# Designing a minibinder against an HTH asnC-type domain-containing protein

Target, an HTH asnC-type domain-containing protein: MKINADLDSIDWKILKELQNDGRITNVELASKVGMSAPPCLRRVKRLEQEGIIKSYQAILNGAIIGQDLVAFCFVGLHRQSEADLRGFAAMAYKWPLVRKAWMVSGESDFLLHCVASDLKSFQSFVIEQLTAASNVGSVRTALTIRVIKDDPLFIL

Starting binder: DKEIIDFFSYVYKTIKKLYETDDEELKKRQAKELLKELEKRFEEYKKESKNKKKLDFLENLYEQKKKLLENM

A model of the two together, with the target as the first chain:
Amino acid sequence: MKINADLDSIDWKILKELQNDGRITNVELASKVGMSAPPCLRRVKRLEQEGIIKSYQAILNGAIIGQDLVAFCFVGLHRQSEADLRGFAAMAYKWPLVRKAWMVSGESDFLLHCVASDLKSFQSFVIEQLTAASNVGSVRTALTIRVIKDDPLFIL
Amino acid sequence: DKEIIDFFSYVYKTIKKLYETDDEELKKRQAKELLKELEKRFEEYKKESKNKKKLDFLENLYEQKKKLLENM
């Protein structure tokens, strides 16, 4: 079922294959979606130019590169004015151990997705930077134990 | 070795390894032994602790580790 009138069924198949294997060759991709290589390449380039495909990135194995501590921080602020929210967001943007950050609904104001080399360095970040930051009222941490599912982000 | 954070790191790594263990009886027994050691070491740390922020951080982790180990 098409959800976007600008994308046809072949475009969606291309997106599905690329989300699962960004290094697929154009020849193989074309075969999988039922077209010849030249028009397939033109479609891929259009999807890139239109921004439907934002970028290609390698997904690294954190354990091998020594960054195998993955944690989430639930952050509550004392004050939640628009300026307060922007202020925390600006700080979170600069913290190297924070790889993703969301403003969230519920009991916390922000959710931080963090990586670290070990628990000691993560503790230092939490104590010396996060809890020390202006307007931070509470921090609850959760360390990941196992990755249960790690599919490409979008359902295609 | 003697620092509480190094022990917490050891506990964390051991919990991760236990979730990979497919011998359920061994996993359950080792989890109980680790919980006992965790409780002992953290209670000793609480008696000596002078740093409130570090204690609060570690207590949060302690409660999470305790709950995980109790449920194995």
């Amino acid at each position: 079922m098409k959800i976007n009138a600008d994308l046809d069924s072949i475009d969606w198949k291309i997106l599905k294959e690329l989300q699962n294997d960004g290094r697929i060759t154009n020849v193989e991709l074309a075969s999988k979606v039922g077209m010849s290589a030249p028009p397939c390449l033109r479609r891929v380039k259009r999807l890139e130019q239109e921004g439907i495909i934002k970028s290609y990135q390698a997904i690294l194995n954190g354990a091998i590169i020594g960054q195998d501590l993955v944690a989430f921080c639930f952050v509550g602020l004392h004050r939640q004015s628009e300026a307060d929210l922007r202020g925390f967001a600006a700080m979170a943007y600069k913290w190297p151990l924070v790889r993703k950050a969301w403003m969230v609904s519920g009991e916390s104001d922000f959710l931080l997705h963090c990586v670290a080399s070990d628990l000691k360095s993560f503790q230092s970040f939490v104590i010396e930077q996060l809890t020390a930051a202006s307007n931070v009222g509470s921090v609850r941490t959760a360390l990941t134990i196992r990755v249960i599912k790690d599919d490409p982000l979008f359902i295609l | 070795d003697k620092e509480i954070i190094d022990f917490f790191s050891y506990v964390y790594k051991t919990i991760k390894k236990l979730y990979e263990t497919d011998d359920e009886e061994l996993k359950k027994r080792q989890a109980k032994e680790l919980l006992k050691e965790l409780e002992k070491r953290f209670e000793e740390y609480k008696k000596e602790s002078k740093n409130k922020k570090k204690l609060d951080f570690l207590e949060n982790l302690y409660e999470q580790k305790k709950k995980l180990l109790e449920n194995m």

All structures and binding effects here are model predictions, and experiments might show something different.

## Helix 3 and the target's strand

The first design changed the binder's I to T at position 5, F to Y at 57, L to T at 61 and Q to N at 64. Predicted binding was reduced. In helix 1, T5 lost isoleucine's contacts with target L119 and K120. In helix 3, Y57 shifted away from target F122 and Q123, T61 gave up L119 and L143, and N64 kept a hydrogen bond to the T141 backbone. Lost hydrophobic packing was a plausible cause, though no mutation was isolated.

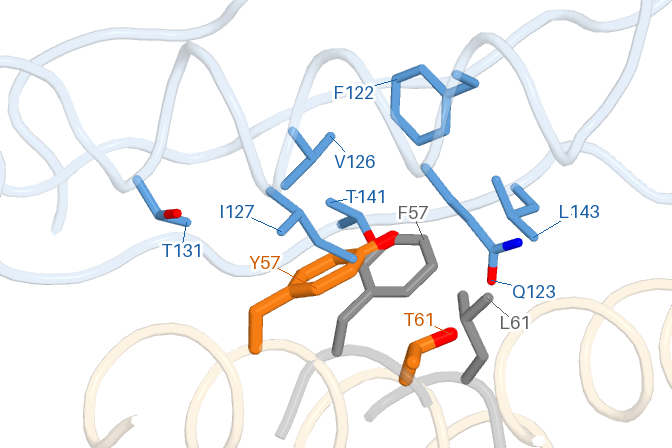
F57Y and L61T near target F122, Q123, V126, I127, T141 and L143, with old side chains gray, new ones orange and target residues blue. The close-ups each come from a single predicted structure, whose polar contacts are dashed; the description keeps to bonds found in a majority of the models.

L to Q at position 68 was predicted to be neutral, so the start remained the running best. Both side chains lay against target I145, suggesting that this helix 3 site did not need a strictly hydrophobic residue.

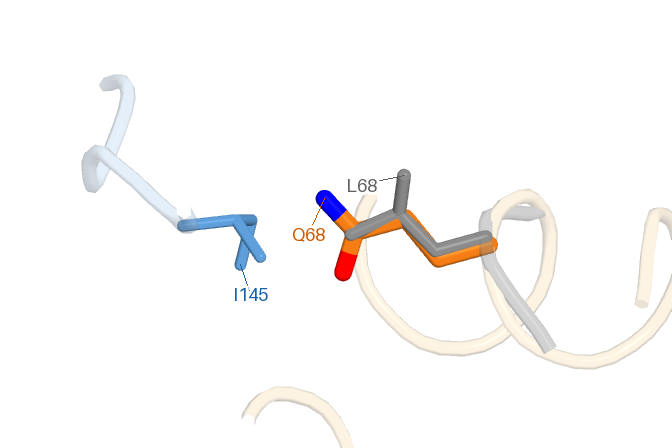
L68Q beside target I145.

With K to L at position 65, predicted binding improved, and this design became the running best. The lysine had only grazed target L143, and the leucine made no consistent contact. Elsewhere, binder K53 gained contact with target I127, while N60 lost its bond to the T141 backbone. These contacts did not explain the gain; leucine may have stabilized the binder's own helices.

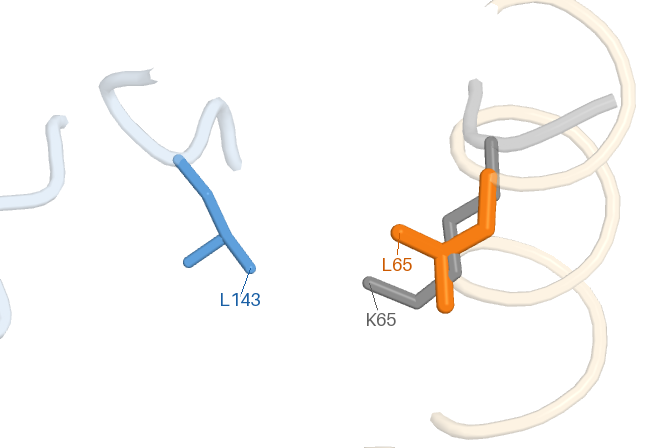
K65L near target L143.

## Helix 1, helix 3 and the target's helix

Next came I to A at position 5, K to R at 40, N to D at 60 and Q to N at 64. The design scored far below the running best. A5 formed a backbone hydrogen bond to target Q123 but lost isoleucine's packing against L119, K120 and Q123. Position 40, in helix 2, stayed off the interface, and both D60 and N64 bonded to target T141. The new polar contacts apparently could not offset the lost packing.

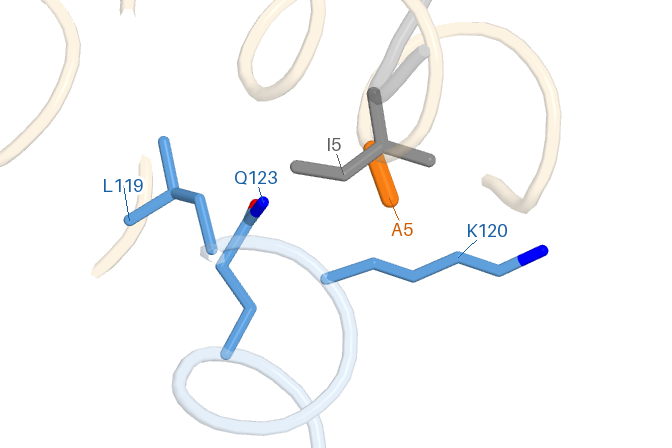
I5A near target L119, K120 and Q123.

Combining S to A at position 9, Y to E at 10, F to H at 57 and Q to N at 64 had a strongly negative predicted effect. The binder could no longer be placed reliably on the target, so its new contacts were unknown. F57 had covered target F122, Q123, V126 and I127, a largely hydrophobic patch that the smaller, more polar histidine might suit poorly. The other mutations could also have contributed.

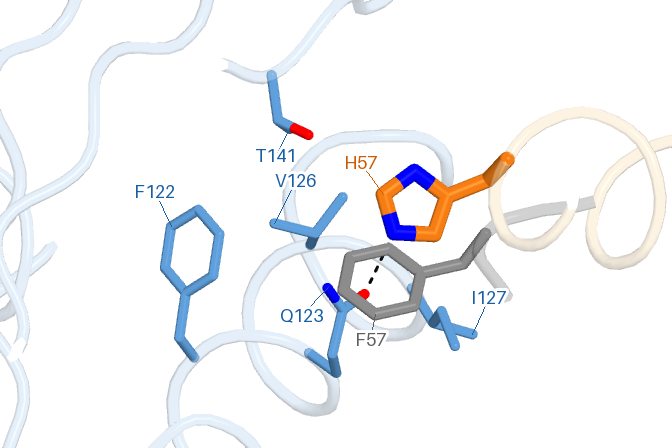
F57H with target F122, Q123, V126, I127 and T141.

L to F at position 58 left predicted binding unchanged and was not kept. The larger ring in helix 3 rested against target Q123, which leucine had only brushed, but the extra contact brought no evident benefit.

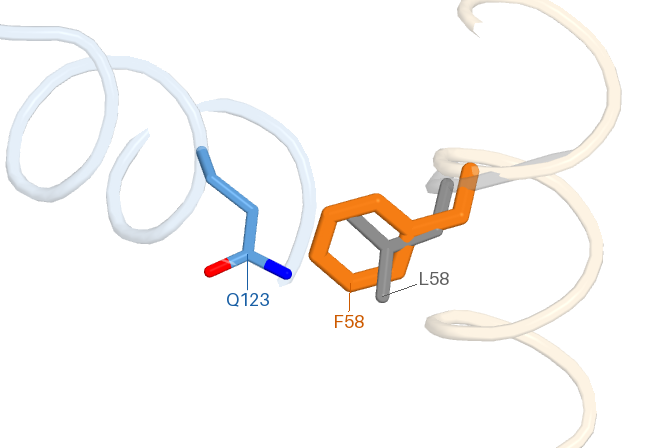
L58F beside target Q123.

E to W at position 20 was expected to hurt, and was dropped. Tryptophan, in helix 1, lay against target R146, which glutamate had hardly reached, while binder K53 lost contact with I127. Aromatic rings can pair well with arginine, so the local contact did not explain the decline.

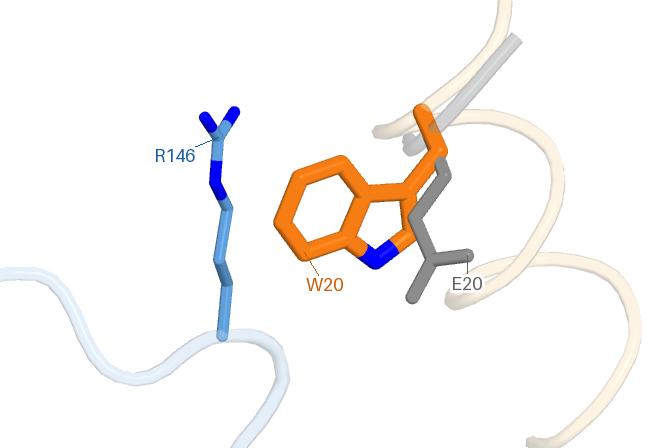
E20W beside target R146.

Another design carried I to M at position 5, Y to Q at 12, K to R at 53 and Q to E at 64. Predicted binding was sharply reduced. M5 preserved isoleucine's contacts, and R53 added a bond to the target's I127 backbone. However, Q12 retained only target L143, losing tyrosine's packing with L69 and I145 and its bond to the T144 backbone. E64 also lost the bond to T141. The losses at 12 and 64 seemed the likeliest causes.

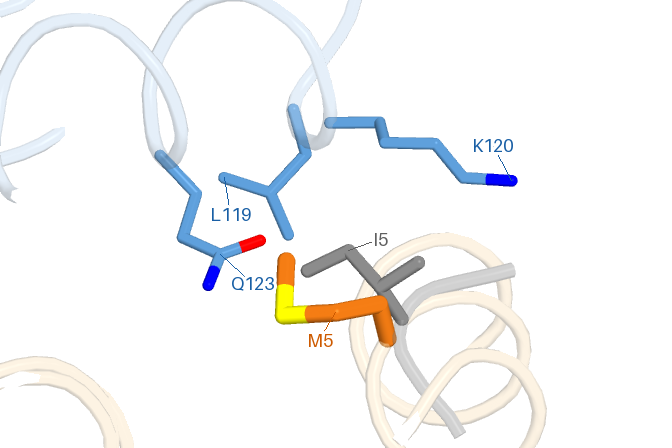
I5M near target L119, K120 and Q123.

For S to A at position 49, the predicted effect was neutral, and the running best stood. Neither version of this loop residue engaged the target, although binder K53 traded contact with target I127 for a bond to the T131 backbone.

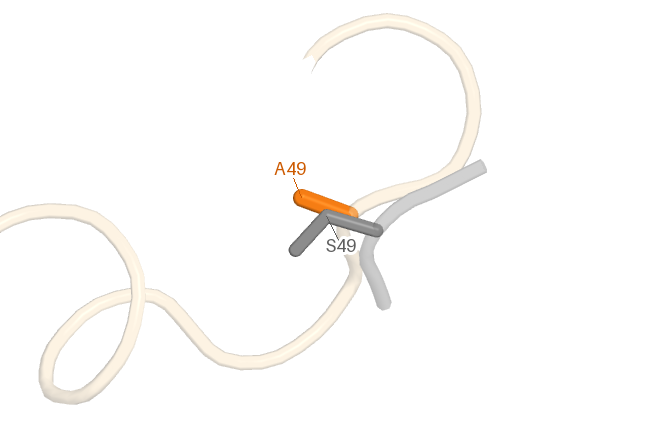
S49A, with no target residue close enough to draw.

F to N at position 8, S to A at 9, K to E at 13 and L to F at 58 were then introduced together. This design scored above the running best and replaced it. Where F8 had skimmed target L119, N8 hydrogen-bonded to Q123. Position 9 moved from target L119 to K120, F58 settled against I127, and position 13 remained out of contact. Binder D6 gained a salt bridge to target K120, while I15 and K16 left I145. A better polar match around Q123 and K120 may have helped, but no single mutation could be credited.

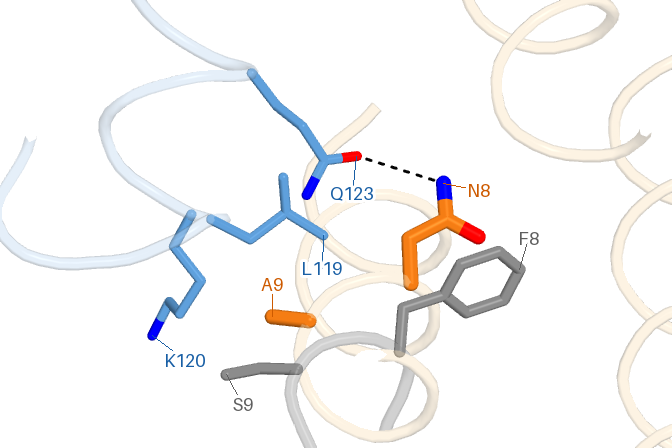
S9A and F8N near target L119, K120 and Q123.

## The target's strand and the loop beyond it

Predicted binding was unchanged by E to A at position 20, which was not retained. Neither residue made steady contact with the target. The tolerance of alanine suggested that tryptophan's earlier penalty came from its bulk or hydrophobicity rather than from losing the charge.

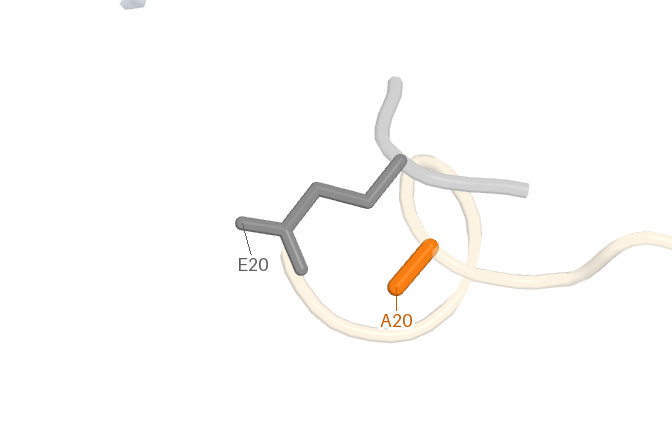
E20A, with no target residue close enough to draw.

N to D at position 60 was predicted to be neutral and was set aside. Aspartate, nearly identical in shape, reproduced asparagine's contact with target R140 and its hydrogen bonds to T141, including the backbone. A negative charge beside the arginine offered no apparent advantage.

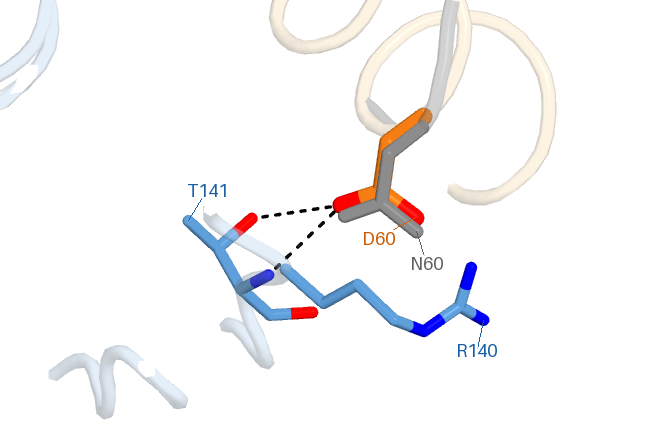
N60D beside target R140 and T141.

The following design changed I to S at position 5, L to I at 61, L to Q at 65 and L to A at 68. Its predicted effect was negative. S5 hydrogen-bonded to target Q123 but lost the packing there and at K120. I61 kept target L143 while leaving Q123, Q65 made only marginal contact, and A68 scarcely reached I145. Removing so much hydrophobic bulk probably cost more than serine's bonding returned.

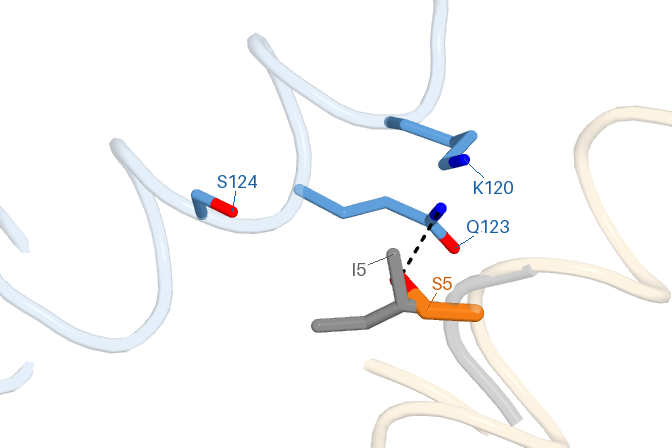
I5S near target K120, Q123 and S124.

## Around target Q123, I127 and T141

I to H at position 5, K to M at 54, F to V at 58 and Q to N at 64 together were predicted to be strongly deleterious. H5 shifted from target K120 toward I127, and both its backbone and binder N8 lost their bonds to Q123. M54 kept lysine's contact with target I127, but V58 no longer reached it. N64 held only the T141 backbone bond, whereas the longer glutamine had also bonded to the L143 backbone. Several anchors thus appeared to weaken at once.

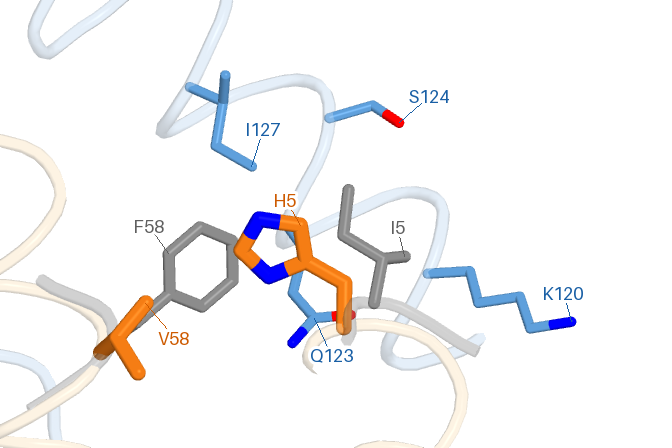
I5H and F58V near target K120, Q123, S124 and I127.

With Y to F at position 19, E to K at 33, N to D at 60 and L to I at 61, the predicted effect was positive, and all were carried into a new running best. F19 still met target I145, K33 in helix 2 stayed off the interface, and D60 preserved the bonds to T141. I61 kept target L143 but left Q123, and binder D6 added packing with K120. Such modest shifts did not clearly explain the gain, and D60 alone had been neutral.

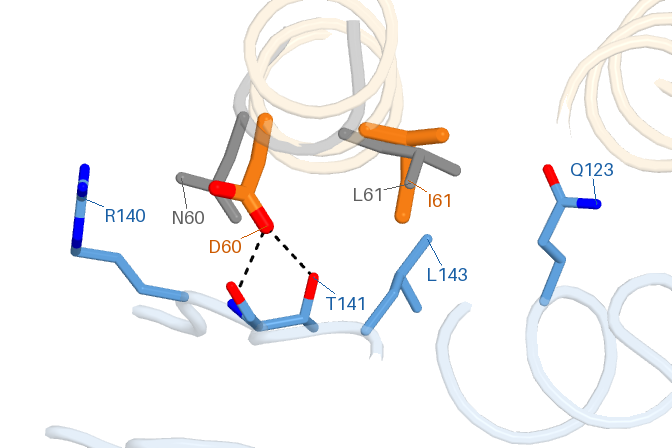
N60D and L61I near target Q123, R140, T141 and L143.

A design with I to T at position 5, Y to F at 12, K to N at 53 and D to E at 60 scored far below the running best. T5 lost contact with target K120. F12 kept tyrosine's hydrophobic contacts but, lacking the hydroxyl, lost the bond to the target's T144 backbone. N53 gave up lysine's bonds to the T131 and V136 backbones. E60 still bonded to target T141, but binder Q64 lost a bond to that residue. Together, these changes suggested that the polar anchors mattered alongside packing.

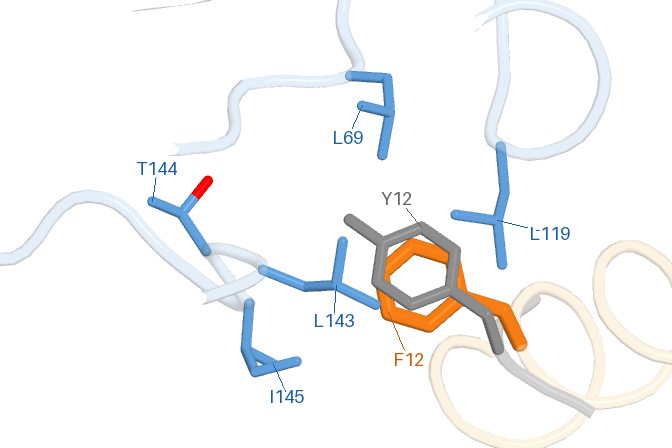
Y12F among target L69, L119, L143, T144 and I145.

Changing I to M at position 4, N to L at 8, E to K at 43 and E to K at 48 was expected to hurt. Positions 4, 43 and 48 had little or no target contact before or after. L8 could not replace asparagine's hydrogen bond to target Q123, and binder I5 lost its backbone bond there too. Binder I5 and A9 moved toward target L119, while D6 and A9 lost packing with K120. Helix 1 seemed to have slipped, though the added positive charge could also have mattered.

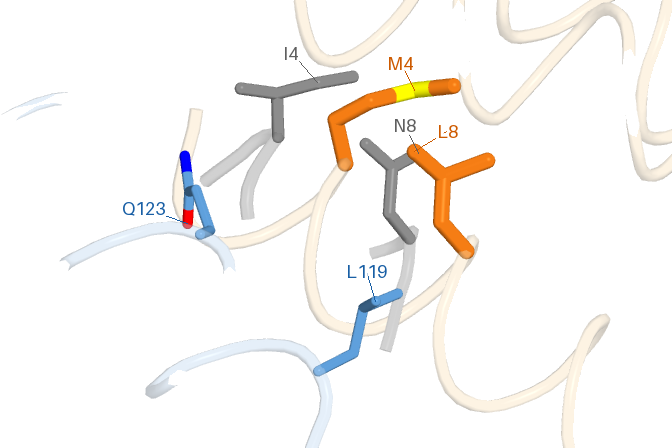
N8L and I4M near target L119 and Q123.

L to I at position 68 had no appreciable predicted effect, so leucine stayed. Isoleucine met target I145 just as leucine and glutamine had, again pointing to a tolerant site.

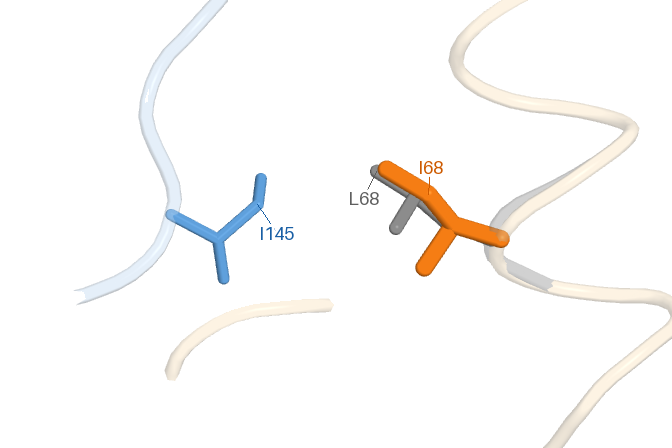
L68I beside target I145.

D to Q at position 60 reduced predicted binding and was not kept. Glutamine bonded to the backbones of target V139 and T141 but lost the R140 contact and aspartate's additional bond to T141. Binder Q64 also lost a T141 bond, as it had with E60. A longer side chain here appeared to disturb the network that asparagine and aspartate both supported.

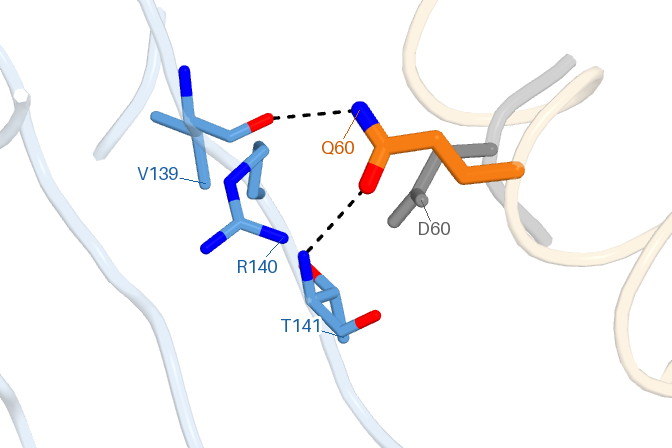
D60Q near target V139, R140 and T141.

## The whole interface

The overall best was the design that introduced F19, K33, D60 and I61, on top of the earlier L65, N8, A9, E13 and F58. It scored far above the start, with a confidently predicted interface.

Final binder: DKEIIDFNAYVYETIKKLFETDDEELKKRQAKKLLKELEKRFEEYKKESKNKKKLDFFEDIYEQLKKLLENM

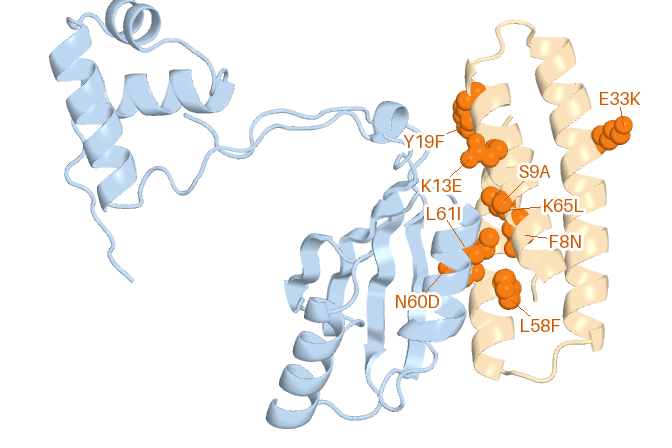
The final complex, with the target pale blue, the binder pale orange and side chains that differ from the start as orange spheres.

The predictions favored a hydrophobic center built from binder helices 1 and 3. Y12 covered target L69, L119, L143 and I145 while bonding to the T144 backbone, a role suited to an aromatic ring with a hydroxyl. F57 covered target Q123, V126, I127 and T141, and I5 lay against K120 and Q123. Leucine or isoleucine at 61 met target L143. Leucine at 65 was the only isolated mutation predicted to help, despite making little contact.

Around that center, the predictions favored polar side chains of the right length: binder D6 for target K120, N8 for Q123, K53 for the T131 and V136 backbones, a short D or N at 60 for T141, and Q64 for the T141 and L143 backbones. Position 68 accepted leucine, isoleucine or glutamine, and positions 20 and 49 accepted alanine.

Tryptophan at 20 and glutamine at 60 were each disfavored alone. Every design that replaced I5, Y12, K53, F57 or Q64 also scored lower, so the predictions favored keeping them, although those mutations always came in groups and their individual costs remained uncertain.